# Antibody substitutions against an iron-sulfur cluster assembly accessory protein

This site on an iron-sulfur cluster assembly accessory protein from Pseudomonadota poses a mixed chemical problem. Nonpolar side chains lie among exposed strand backbone and clustered carboxylates, so a binder must cover greasy surface while compensating polar groups for the water they lose. Here the binder is an antibody Fv.

Target sequence: MFTVTPAAAEQIIKSAREGQMEGMPLRIAARRETDGSIQYAMGFADETTENDLTFSESGVTIVIAPSSIDLLNGCTLDYVQLDDGEYNFIFLNPNDPNYTPPPADDSGTEHAL

Starting design: VH: QVQLVQSGAEVKKPGASVKVSCKAFGYTSEFQSTHWVRQAPGQGLEWVGWIKAFNGDTNYAQKFQGRVTMTRDTSISTAYMELSRLRSDDTAVYYCARRDIRNLNSYIWGQGTMVTVSS VL: DIQMTQSPSSVSASVGDRVTIACRASESIGSYLNWYQQRPGKAPQLLIYAASKLASGVPSRFSGSGSGTDFTLTINSLQPEDFATYYCQQRGSKSTTFGGGTKLEIK

Computed backbone of the complex, before any changes:
């Protein structure tokens, strides 16, 4: 299933308030590229359809189109400081060939993605 | 594949304003910052500022405070940079850049927009 | 804004040479430093991020080192396609600033 960390949820809620989009669902999409990598998109949705997968996670309503469901299964959305110092959303997705899972007990030295 | 396409070259007189657009094509995220960087002919890279498309937050280099305004239209995936009170030393190629969401360790750059300021 | 001082401003070298380019920050930026390569008329391309990590598709003859205020880009065994201008960029603050650039020219 798709999950959202508390850090990501907090940032999404803060951004929705600042953008005057409180209560709008967050649409997340994924597409496999020809090289096997996964391209992601996300943004607040102004419309949903009956075929969309819709659920709430950590106070955020998530919308996923049917074509993206399998690619996002087991994916976690997080909000972290990247290696170059910028904070950004990341997709921790076992279906993505670019995904490197964190080591079991090497705290403080592993930087996924 | 994600691509950034910028508006065409502009020729302006001193004192005028210019507004450069940067449209994203393909799968993109509204949460990515769009950076603006310029380069005068034969000179180095100069950061102008960034805008976060999602909430419109901006951060401008001190040199451009009061003359630059960055905006966006998320419905058409487009960021804008407007520079006012143009001077001849604003003549430069203006680039937009975004982090590549497939590989967060790289950036996608627009093709550049030449802005020429001459009397 | 954090000042980035890059040296030398230009280098003449031959194919096969080893070249070292330095970048110094006016205050500590940890390892939040990128290196870019720019060919004439083209947008810059990321070579190195986090001071020492190679960007995707970058040949292993490029390497970066340093932390804090002093950073180095090294190019081993120069190839014809390496003749370009190189910039460091700090990301240790809200603003991001570039070094003045180093033009690498064929001897």
């Amino acid at each position: 299933m798709f999950t959202v960390t508390p850090a990501a949820a907090e940032q999404i809620i803060k951004s929705a308030r600042e953008g005057q989009m409180e209560g709008m669902p967050l649409r997340i999409a994924a597409r496999r590229e020809t090289d096997g990598s996964i391209q992601y998109a996300m943004g607040f949705a102004d419309e949903t359809t009956e075929n969309d997968l819709t659920f709430s996670e950590s106070g955020v309503t998530i919308v996923i189109a049917p074509s993206s469901i399998d690619l996002l299964n087991g994916c976690t959305l997080d909000y972290v400081q990247l290696d170059d110092g910028e904070y950004n959303f990341i997709f921790l997705n076992p279906n993505d060939p670019n995904y490197t899972p964190p080591p079991a007990d090497d705290s403080g030295t592993e930087h996924a993605l | 594949q994600v691509q950034l396409v910028q508006s065409g070259a502009e020729v302006k007189k001193p004192g005028a304003s210019v507004k450069v657009s940067c449209k994203a094509f393909g799968y993109t995220s509204e949460f990515q910052s769009t950076h603006w960087v310029r380069q005068a002919p034969g000179q180095g890279l100069e950061w102008v500022g960034w805008i976060k498309a999602f909430n419109g937050d901006t951060n401008y280099a001190q040199k451009f405070q009061g003359r630059v305004t960055m905006t966006r239209d998320t419905s058409i995936s487009t960021a804008y940079m407007e520079l006012s009170r143009l001077r001849s030393d604003d003549t430069a190629v203006y680039y937009c850049a975004r982090r590549d969401i497939r590989n967060l360790n790289s950036y996608i750059w627009g093709q550049g927009t030449m802005v020429t300021v001459s009397s | 804004d954090i000042q980035m001082t890059q040296s030398p401003s230009s280098v003449s070298a031959s194919v096969g040479d080893r070249v070292t380019i330095a970048c110094r920050a006016s205050e500590s930026i940890g390892s939040y430093l990128n290196w870019y390569q720019q060919r004439p008329g083209k947008a810059p391309q990321l070579l190195i991020y986090a001071a020492s990590k190679l960007a995707s598709g970058v040949p292993s003859r490029f390497s970066g080192s340093g932390s804090g205020t002093d950073f180095t880009l090294t190019i081993n065994s120069l190839q014809p396609e390496d003749f370009a201008t190189y910039y460091c960029q700090q990301r240790g603050s809200k603003s991001t600033t570039f070094g003045g650039g180093t033009k690498l020219e064929i001897k």

All structures and effects are computed predictions, with no binding measurements behind them. Binder residues carry H: or L: for the heavy or light chain, target residues have no prefix, and numbering is sequential along each chain.

## Step 1: H:Glu30Met

In CDR-H1, H:Glu30 makes a backbone-to-backbone hydrogen bond with Met42 and rests on Gly43. Annotation for H:Glu30Met: predicted to enhance affinity. The variant becomes the current lead.

Methionine keeps those contacts and adds Met21 and Phe44, while H:Phe31 gains Ser15 and Phe44. H:Tyr27 loses its backbone hydrogen bond to Gln39, and H:Asp57 no longer sits near the like-charged Glu18. Removing a carboxylate from a largely nonpolar patch probably helps.

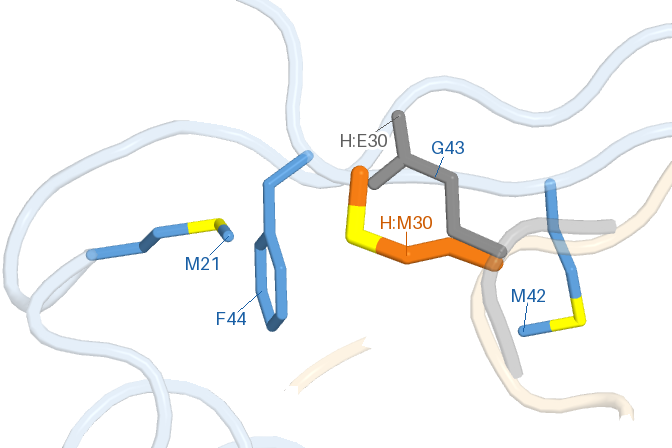
H:Glu30Met beside Met21, Met42, Gly43 and Phe44, with the old side chain gray, the new one orange and target residues blue. Here and below, any dashes link polar atoms that lie close in one sampled model; the text follows the consensus of the predictions, so the two can differ.

## Step 2: H:Tyr107Arg and L:Asn34Asp

H:Tyr107 in CDR-H3 only grazes Asp84, and L:Asn34 in CDR-L1 has no stable target contact. Note on this pair: it greatly weakens predicted affinity, and the current lead stands.

The variant cannot be placed reliably on the target, so no contacts explain the loss. Either substitution might disturb how the antibody's loops fit together.

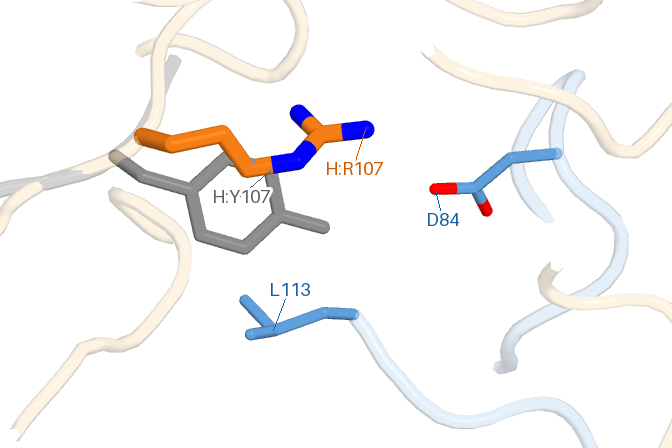
H:Tyr107Arg near Asp84 and Leu113, with the variant superimposed on the earlier design's pose.

## Step 3: H:Ile101Thr

H:Ile101 in CDR-H3 lies against Tyr40 and Phe91. Assessed with threonine here, the binder outperforms the current lead in the prediction and replaces it.

Threonine still touches Tyr40 and now hydrogen-bonds to its backbone, while H:Leu104 picks up Ile90. The hydroxyl likely satisfies a backbone group that isoleucine could only cover.

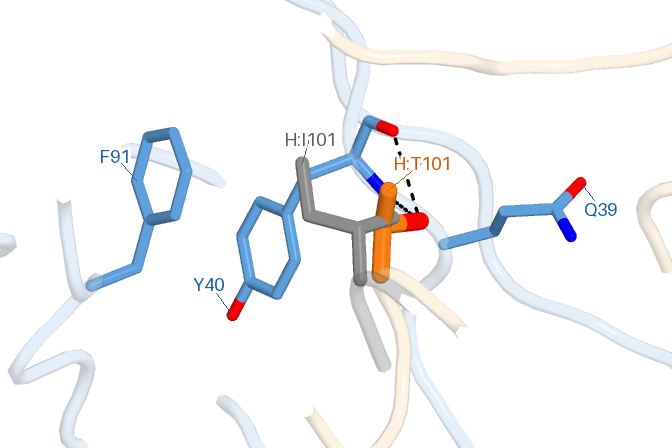
H:Ile101Thr with Gln39, Tyr40 and Phe91.

## Step 4: H:Thr28Trp and H:Arg99Tyr

H:Thr28 in CDR-H1 pairs its backbone with that of Met42. H:Arg99 in CDR-H3 touches Leu82 and forms salt bridges with Asp84 and Glu86. Modelled with the target, the double variant is seemingly a far weaker binder and is dropped.

No dependable binding geometry emerges. Lost charge pairing and a bulky indole beside the paired backbone are both plausible causes, and this step cannot separate them.

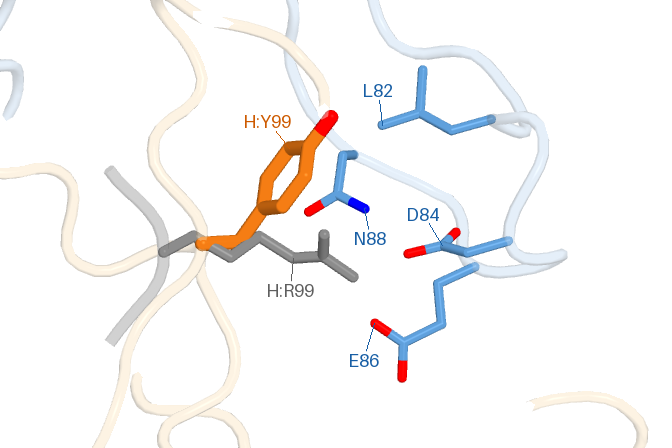
H:Arg99Tyr with Leu82, Asp84, Glu86 and Asn88.

## Step 5: H:Phe31Tyr and L:Gly92Ser

H:Phe31 in CDR-H1 nestles among Ser15, Leu26, Met42, Phe44 and Phe89, while L:Gly92 in CDR-L3 has no lasting contact. With both substitutions, the binder is expected to bind much less readily, so neither is kept.

Tyrosine meets Met42, Phe89 and Phe91, leaving Leu26 and Phe44 to H:Phe54. The H:Thr28 backbone bond to Met42 disappears. The hydroxyl may be unwelcome in this nonpolar pocket, although the serine, also without a target partner, could act indirectly.

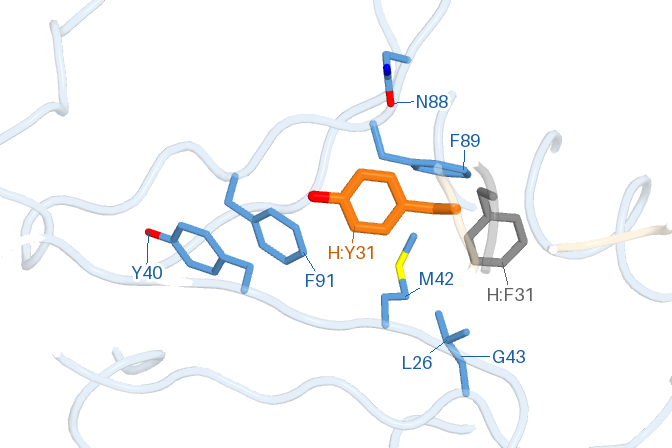
H:Phe31Tyr among Leu26, Met42, Phe89 and Phe91.

## Step 6: H:Phe54Tyr and L:Thr96Ala

H:Phe54 in CDR-H2 leans on Ser15 in a target helix, and L:Thr96 in CDR-L3 makes no consistent contact. The computed effect of the pair on binding is favorable, and both enter the current lead.

Tyrosine retains Ser15 and adds a hydrogen bond to Glu18, whereas alanine stays unengaged. That bond is the likeliest explanation, though neither substitution is tested alone.

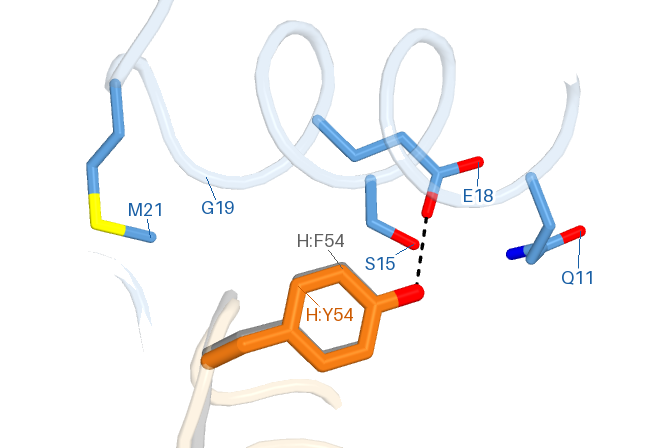
H:Phe54Tyr beside Gln11, Ser15, Glu18 and Met21.

## Step 7: H:Ala53Pro

H:Ala53 in CDR-H2 has no regular partner on the target. Annotation for H:Ala53Pro: predicted to be roughly affinity-neutral. Alanine stays.

Proline finds no partner either, and the loop apparently accommodates its more restricted backbone.

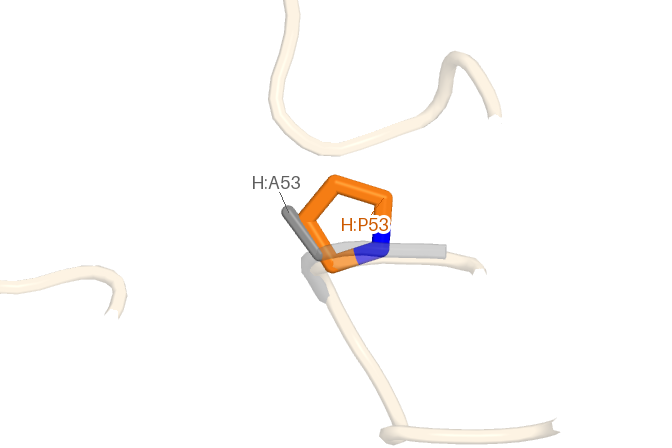
H:Ala53Pro, with no target residue close enough to draw.

## Step 8: H:Gln32Tyr and H:Tyr54Asn

H:Gln32 in CDR-H1 brushes Asn88, while H:Tyr54 touches Ser15 and hydrogen-bonds to Glu18. Note on these substitutions: together they sharply weaken modelled affinity and are set aside.

The new tyrosine lies against Asn88. Asparagine touches Ser15 and bonds to its backbone, but lacks the Glu18 link. Losing that link and the ring may be costly, as may the added bulk at H:32.

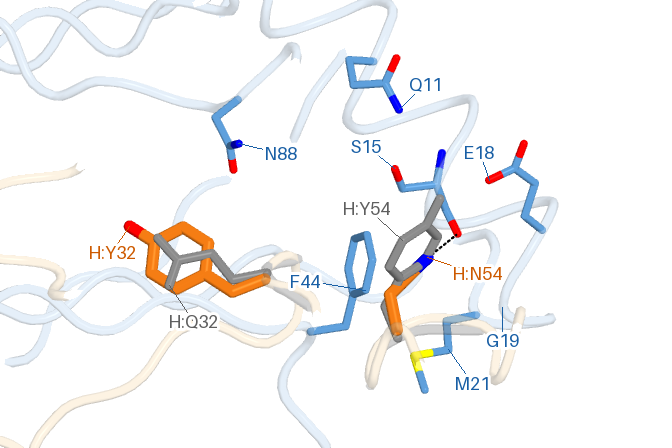
H:Tyr54Asn and H:Gln32Tyr with Ser15, Glu18, Phe44 and Asn88.

## Step 9: L:Ser95Thr

L:Ser95 in CDR-L3 makes no sustained target contact. Assessed with threonine, the binder is predicted to perform much like the current lead, which is retained.

The extra methyl group adds no contact. H:Asp57 comes close to Glu18 again, with no evident net penalty.

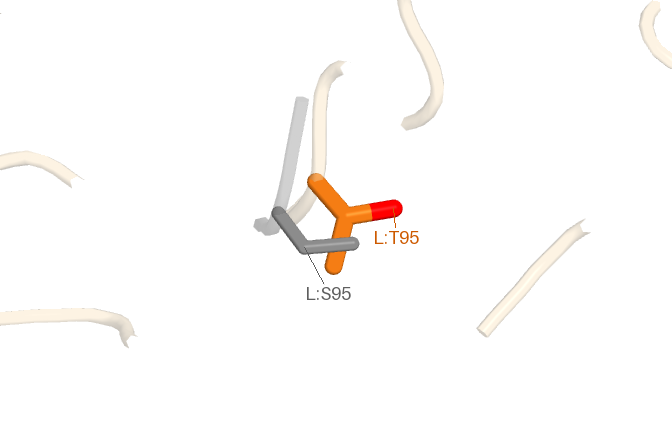
L:Ser95Thr, with no target residue near enough to show.

## Step 10: H:Phe31Val and L:Tyr32Arg

H:Phe31 occupies the pocket formed by Ser15, Leu26, Met42, Phe44 and Phe89. L:Tyr32 in CDR-L1 hydrogen-bonds to Gln81 and covers Asp83, Asp84 and Gly85. In the modelled complex, this variant appears a much weaker binder and is discarded.

The antibody shifts on the target. Valine touches Ala41, Met42 and Phe91, arginine keeps only Asp84 and Gly85, and H:Tyr54 moves against Met42 and Phe89. Valine is probably too small for the pocket, but losing the light-chain ring may matter too.

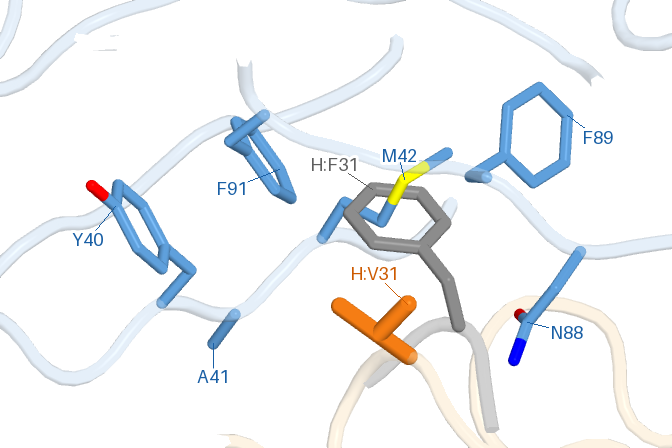
H:Phe31Val near Ala41, Met42, Phe89 and Phe91, with the old binder superimposed on the new pose.

## Step 11: H:Tyr27Phe

H:Tyr27 in CDR-H1 spans the strand residues Ala29, Ala30, Arg31, Gln39, Tyr40 and Ala41. With phenylalanine, the binder is expected to bind about as before, and tyrosine remains.

The ring covers the same residues, though H:Met30 loses touch with Phe44. This surface seems to use the ring and have little need for the hydroxyl.

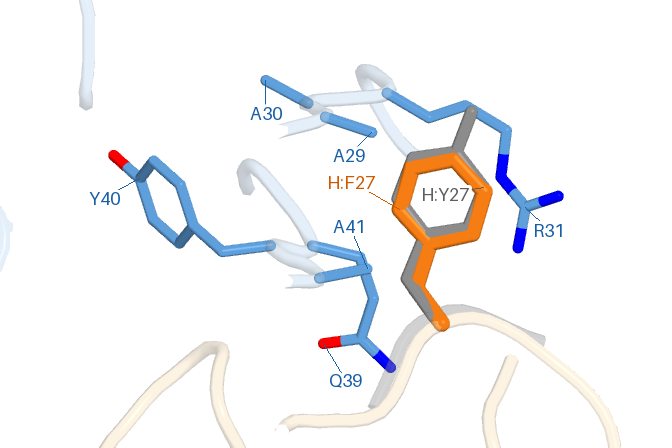
H:Tyr27Phe against Ala29, Ala30, Arg31, Gln39, Tyr40 and Ala41.

## Step 12: L:Arg91Leu

L:Arg91 in CDR-L3 rests on Asp84 and forms salt bridges with it and Glu86. The predicted effect of L:Arg91Leu on binding is about neutral, so the current lead is unchanged.

Leucine still touches Asp84 but gives up the salt bridges. They may barely repay the cost of shedding water, especially where H:Arg99 already pairs with the same carboxylates.

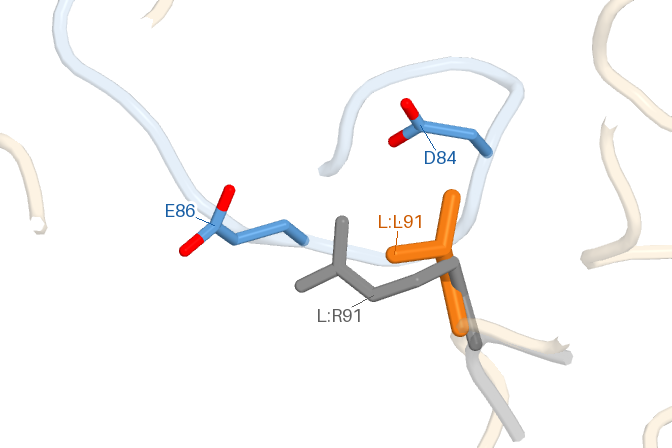
L:Arg91Leu beside Asp84 and Glu86.

## Step 13: H:Met30Gln and H:Arg102Asn

H:Met30 contacts Met21, Gly43 and Phe44 and pairs with the Met42 backbone. H:Arg102 in CDR-H3 lies along Ser37 and Gln39, with a backbone hydrogen bond to Asn98. Note on the combination: computed affinity falls steeply, and it is not carried forward.

Glutamine keeps Met42 and Gly43 and hydrogen-bonds to the Phe44 backbone. Asparagine retains only Gln39, while H:Val2 loses Gln39 and H:Thr101 loses its packing against Tyr40. The shorter side chain at H:102 may leave CDR-H3 poorly supported.

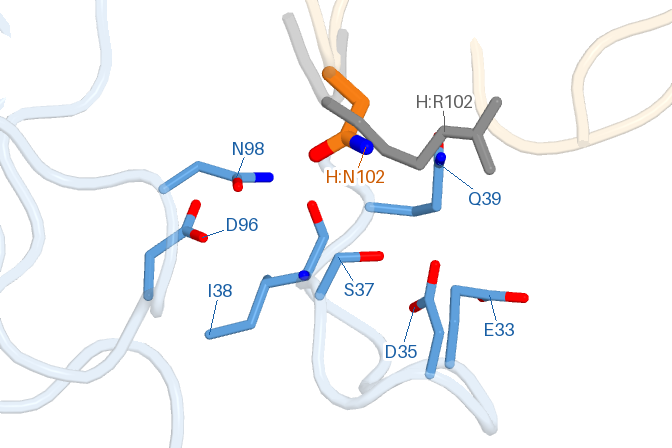
H:Arg102Asn with Glu33, Asp35, Ser37, Gln39, Asp96 and Asn98.

## Step 14: H:Met30Gln

This time only H:Met30 changes, at its seat on Met21, Met42, Gly43 and Phe44. Note on H:Met30Gln: it leaves predicted affinity essentially as is. Methionine stays.

Glutamine again keeps Met42 and Gly43, gives up Met21 and bonds to the Phe44 backbone. Since it matches methionine, glutamate's drawback is probably its charge. The result also points to H:Arg102Asn as the main liability in step 13, at least in that combination.

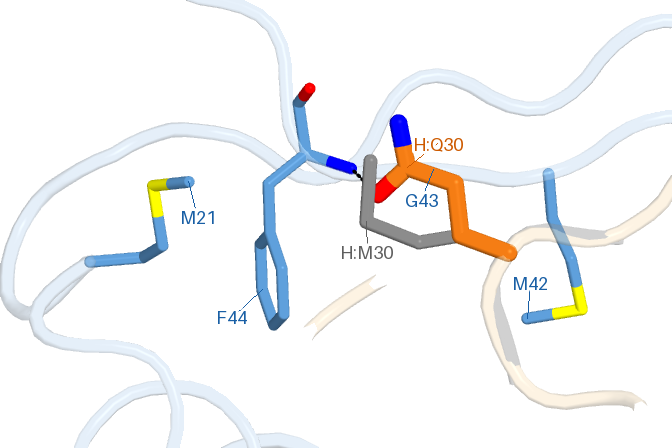
H:Met30Gln beside Met21, Met42, Gly43 and Phe44.

## Step 15: H:Asn55Ile and H:Thr101Leu

H:Asn55 in CDR-H2 touches and hydrogen-bonds to Glu18. H:Thr101 rests on Tyr40, bonding to its backbone and to Gln39. Assessed with both substitutions, the binder is predicted to underperform the current lead, which stands.

Isoleucine contacts Ser15 and Glu18, and leucine contacts Tyr40, but neither side chain can hydrogen-bond. H:Tyr54 also takes over Met21 and Gly43 from H:Met30. Lost polar pairing is a reasonable explanation, with each position's share unresolved.

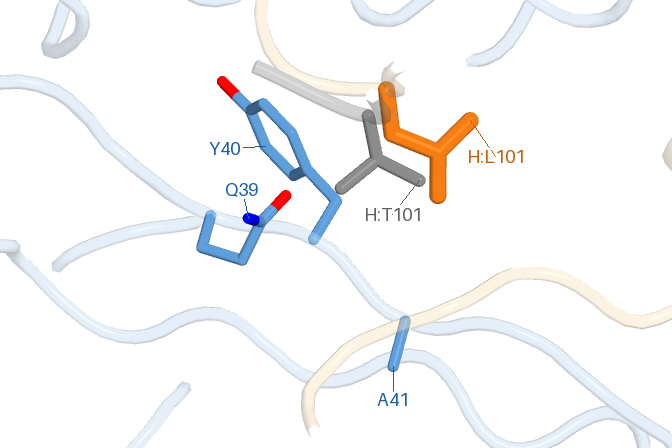
H:Thr101Leu with Gln39, Tyr40 and Ala41.

## Step 16: L:Lys53Arg

L:Lys53 in CDR-L2 lies against Asp83 and forms a salt bridge with it. Modelled in complex, the arginine variant seems little different as a binder and is not adopted.

Arginine preserves the salt bridge without the close packing, suggesting that either cation serves.

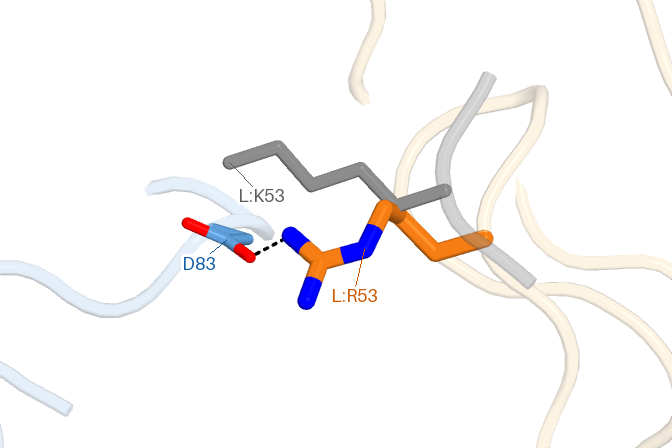
L:Lys53Arg beside Asp83.

## Step 17: L:Arg91Ile

L:Arg91 touches Asp84 and pairs its charge with Asp84 and Glu86. With isoleucine, the binder is expected to bind much as before, and arginine is kept.

Like leucine, isoleucine holds only the packing against Asp84, reinforcing the inference that these salt bridges add little.

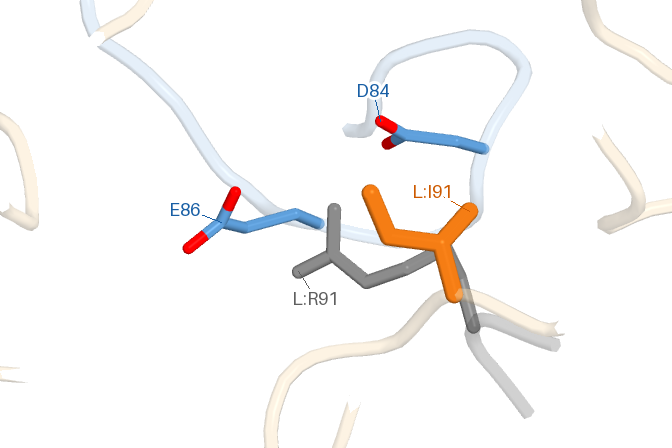
L:Arg91Ile beside Asp84 and Glu86.

## The resulting design

The best design overall is the lead from step 6, carrying H:Glu30Met, H:Phe54Tyr, H:Ile101Thr and L:Thr96Ala. It is predicted to bind far better than the start, with a confidently modelled interface.

Final design: VH: QVQLVQSGAEVKKPGASVKVSCKAFGYTSMFQSTHWVRQAPGQGLEWVGWIKAYNGDTNYAQKFQGRVTMTRDTSISTAYMELSRLRSDDTAVYYCARRDTRNLNSYIWGQGTMVTVSS VL: DIQMTQSPSSVSASVGDRVTIACRASESIGSYLNWYQQRPGKAPQLLIYAASKLASGVPSRFSGSGSGTDFTLTINSLQPEDFATYYCQQRGSKSATFGGGTKLEIK

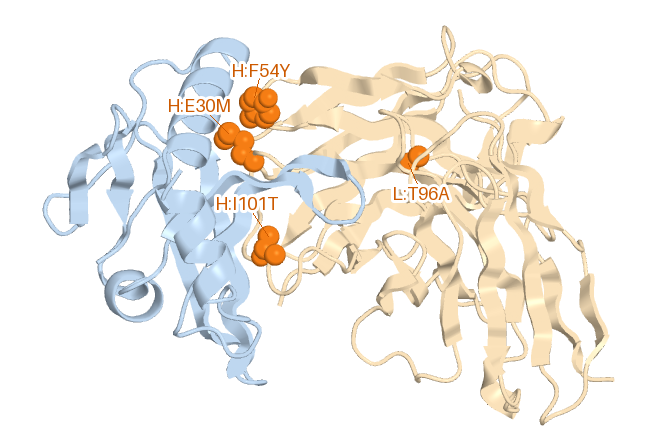
The whole final complex, with the target pale blue, the binder pale orange and side chains that differ from the start as orange spheres.

## What this target wants from a binder

Along the target's strands, the predictions favor a CDR-H1 that pairs its backbone with Met42. It carries an aromatic ring at H:27, an uncharged methionine or glutamine at H:30, and phenylalanine at H:31 in the nonpolar pocket. In CDR-H3, they favor threonine at H:101 to meet the Tyr40 backbone and arginine at H:102 along Ser37 and Gln39. At the helix, the preferred design offers Glu18 hydrogen bonds from H:Tyr54 and H:Asn55.

The acidic stretch from Asp83 to Glu86 is met by H:Arg99, L:Tyr32 and either cation at L:53. Not every salt bridge appears necessary, since L:91 accepts leucine or isoleucine.

The predictions disfavor glutamate at H:30 and a purely nonpolar side chain at H:101. They also caution against altering H:Phe31, shortening H:Tyr54 or H:Arg102, and replacing H:Arg99 or L:Tyr32, although that evidence comes from paired substitutions.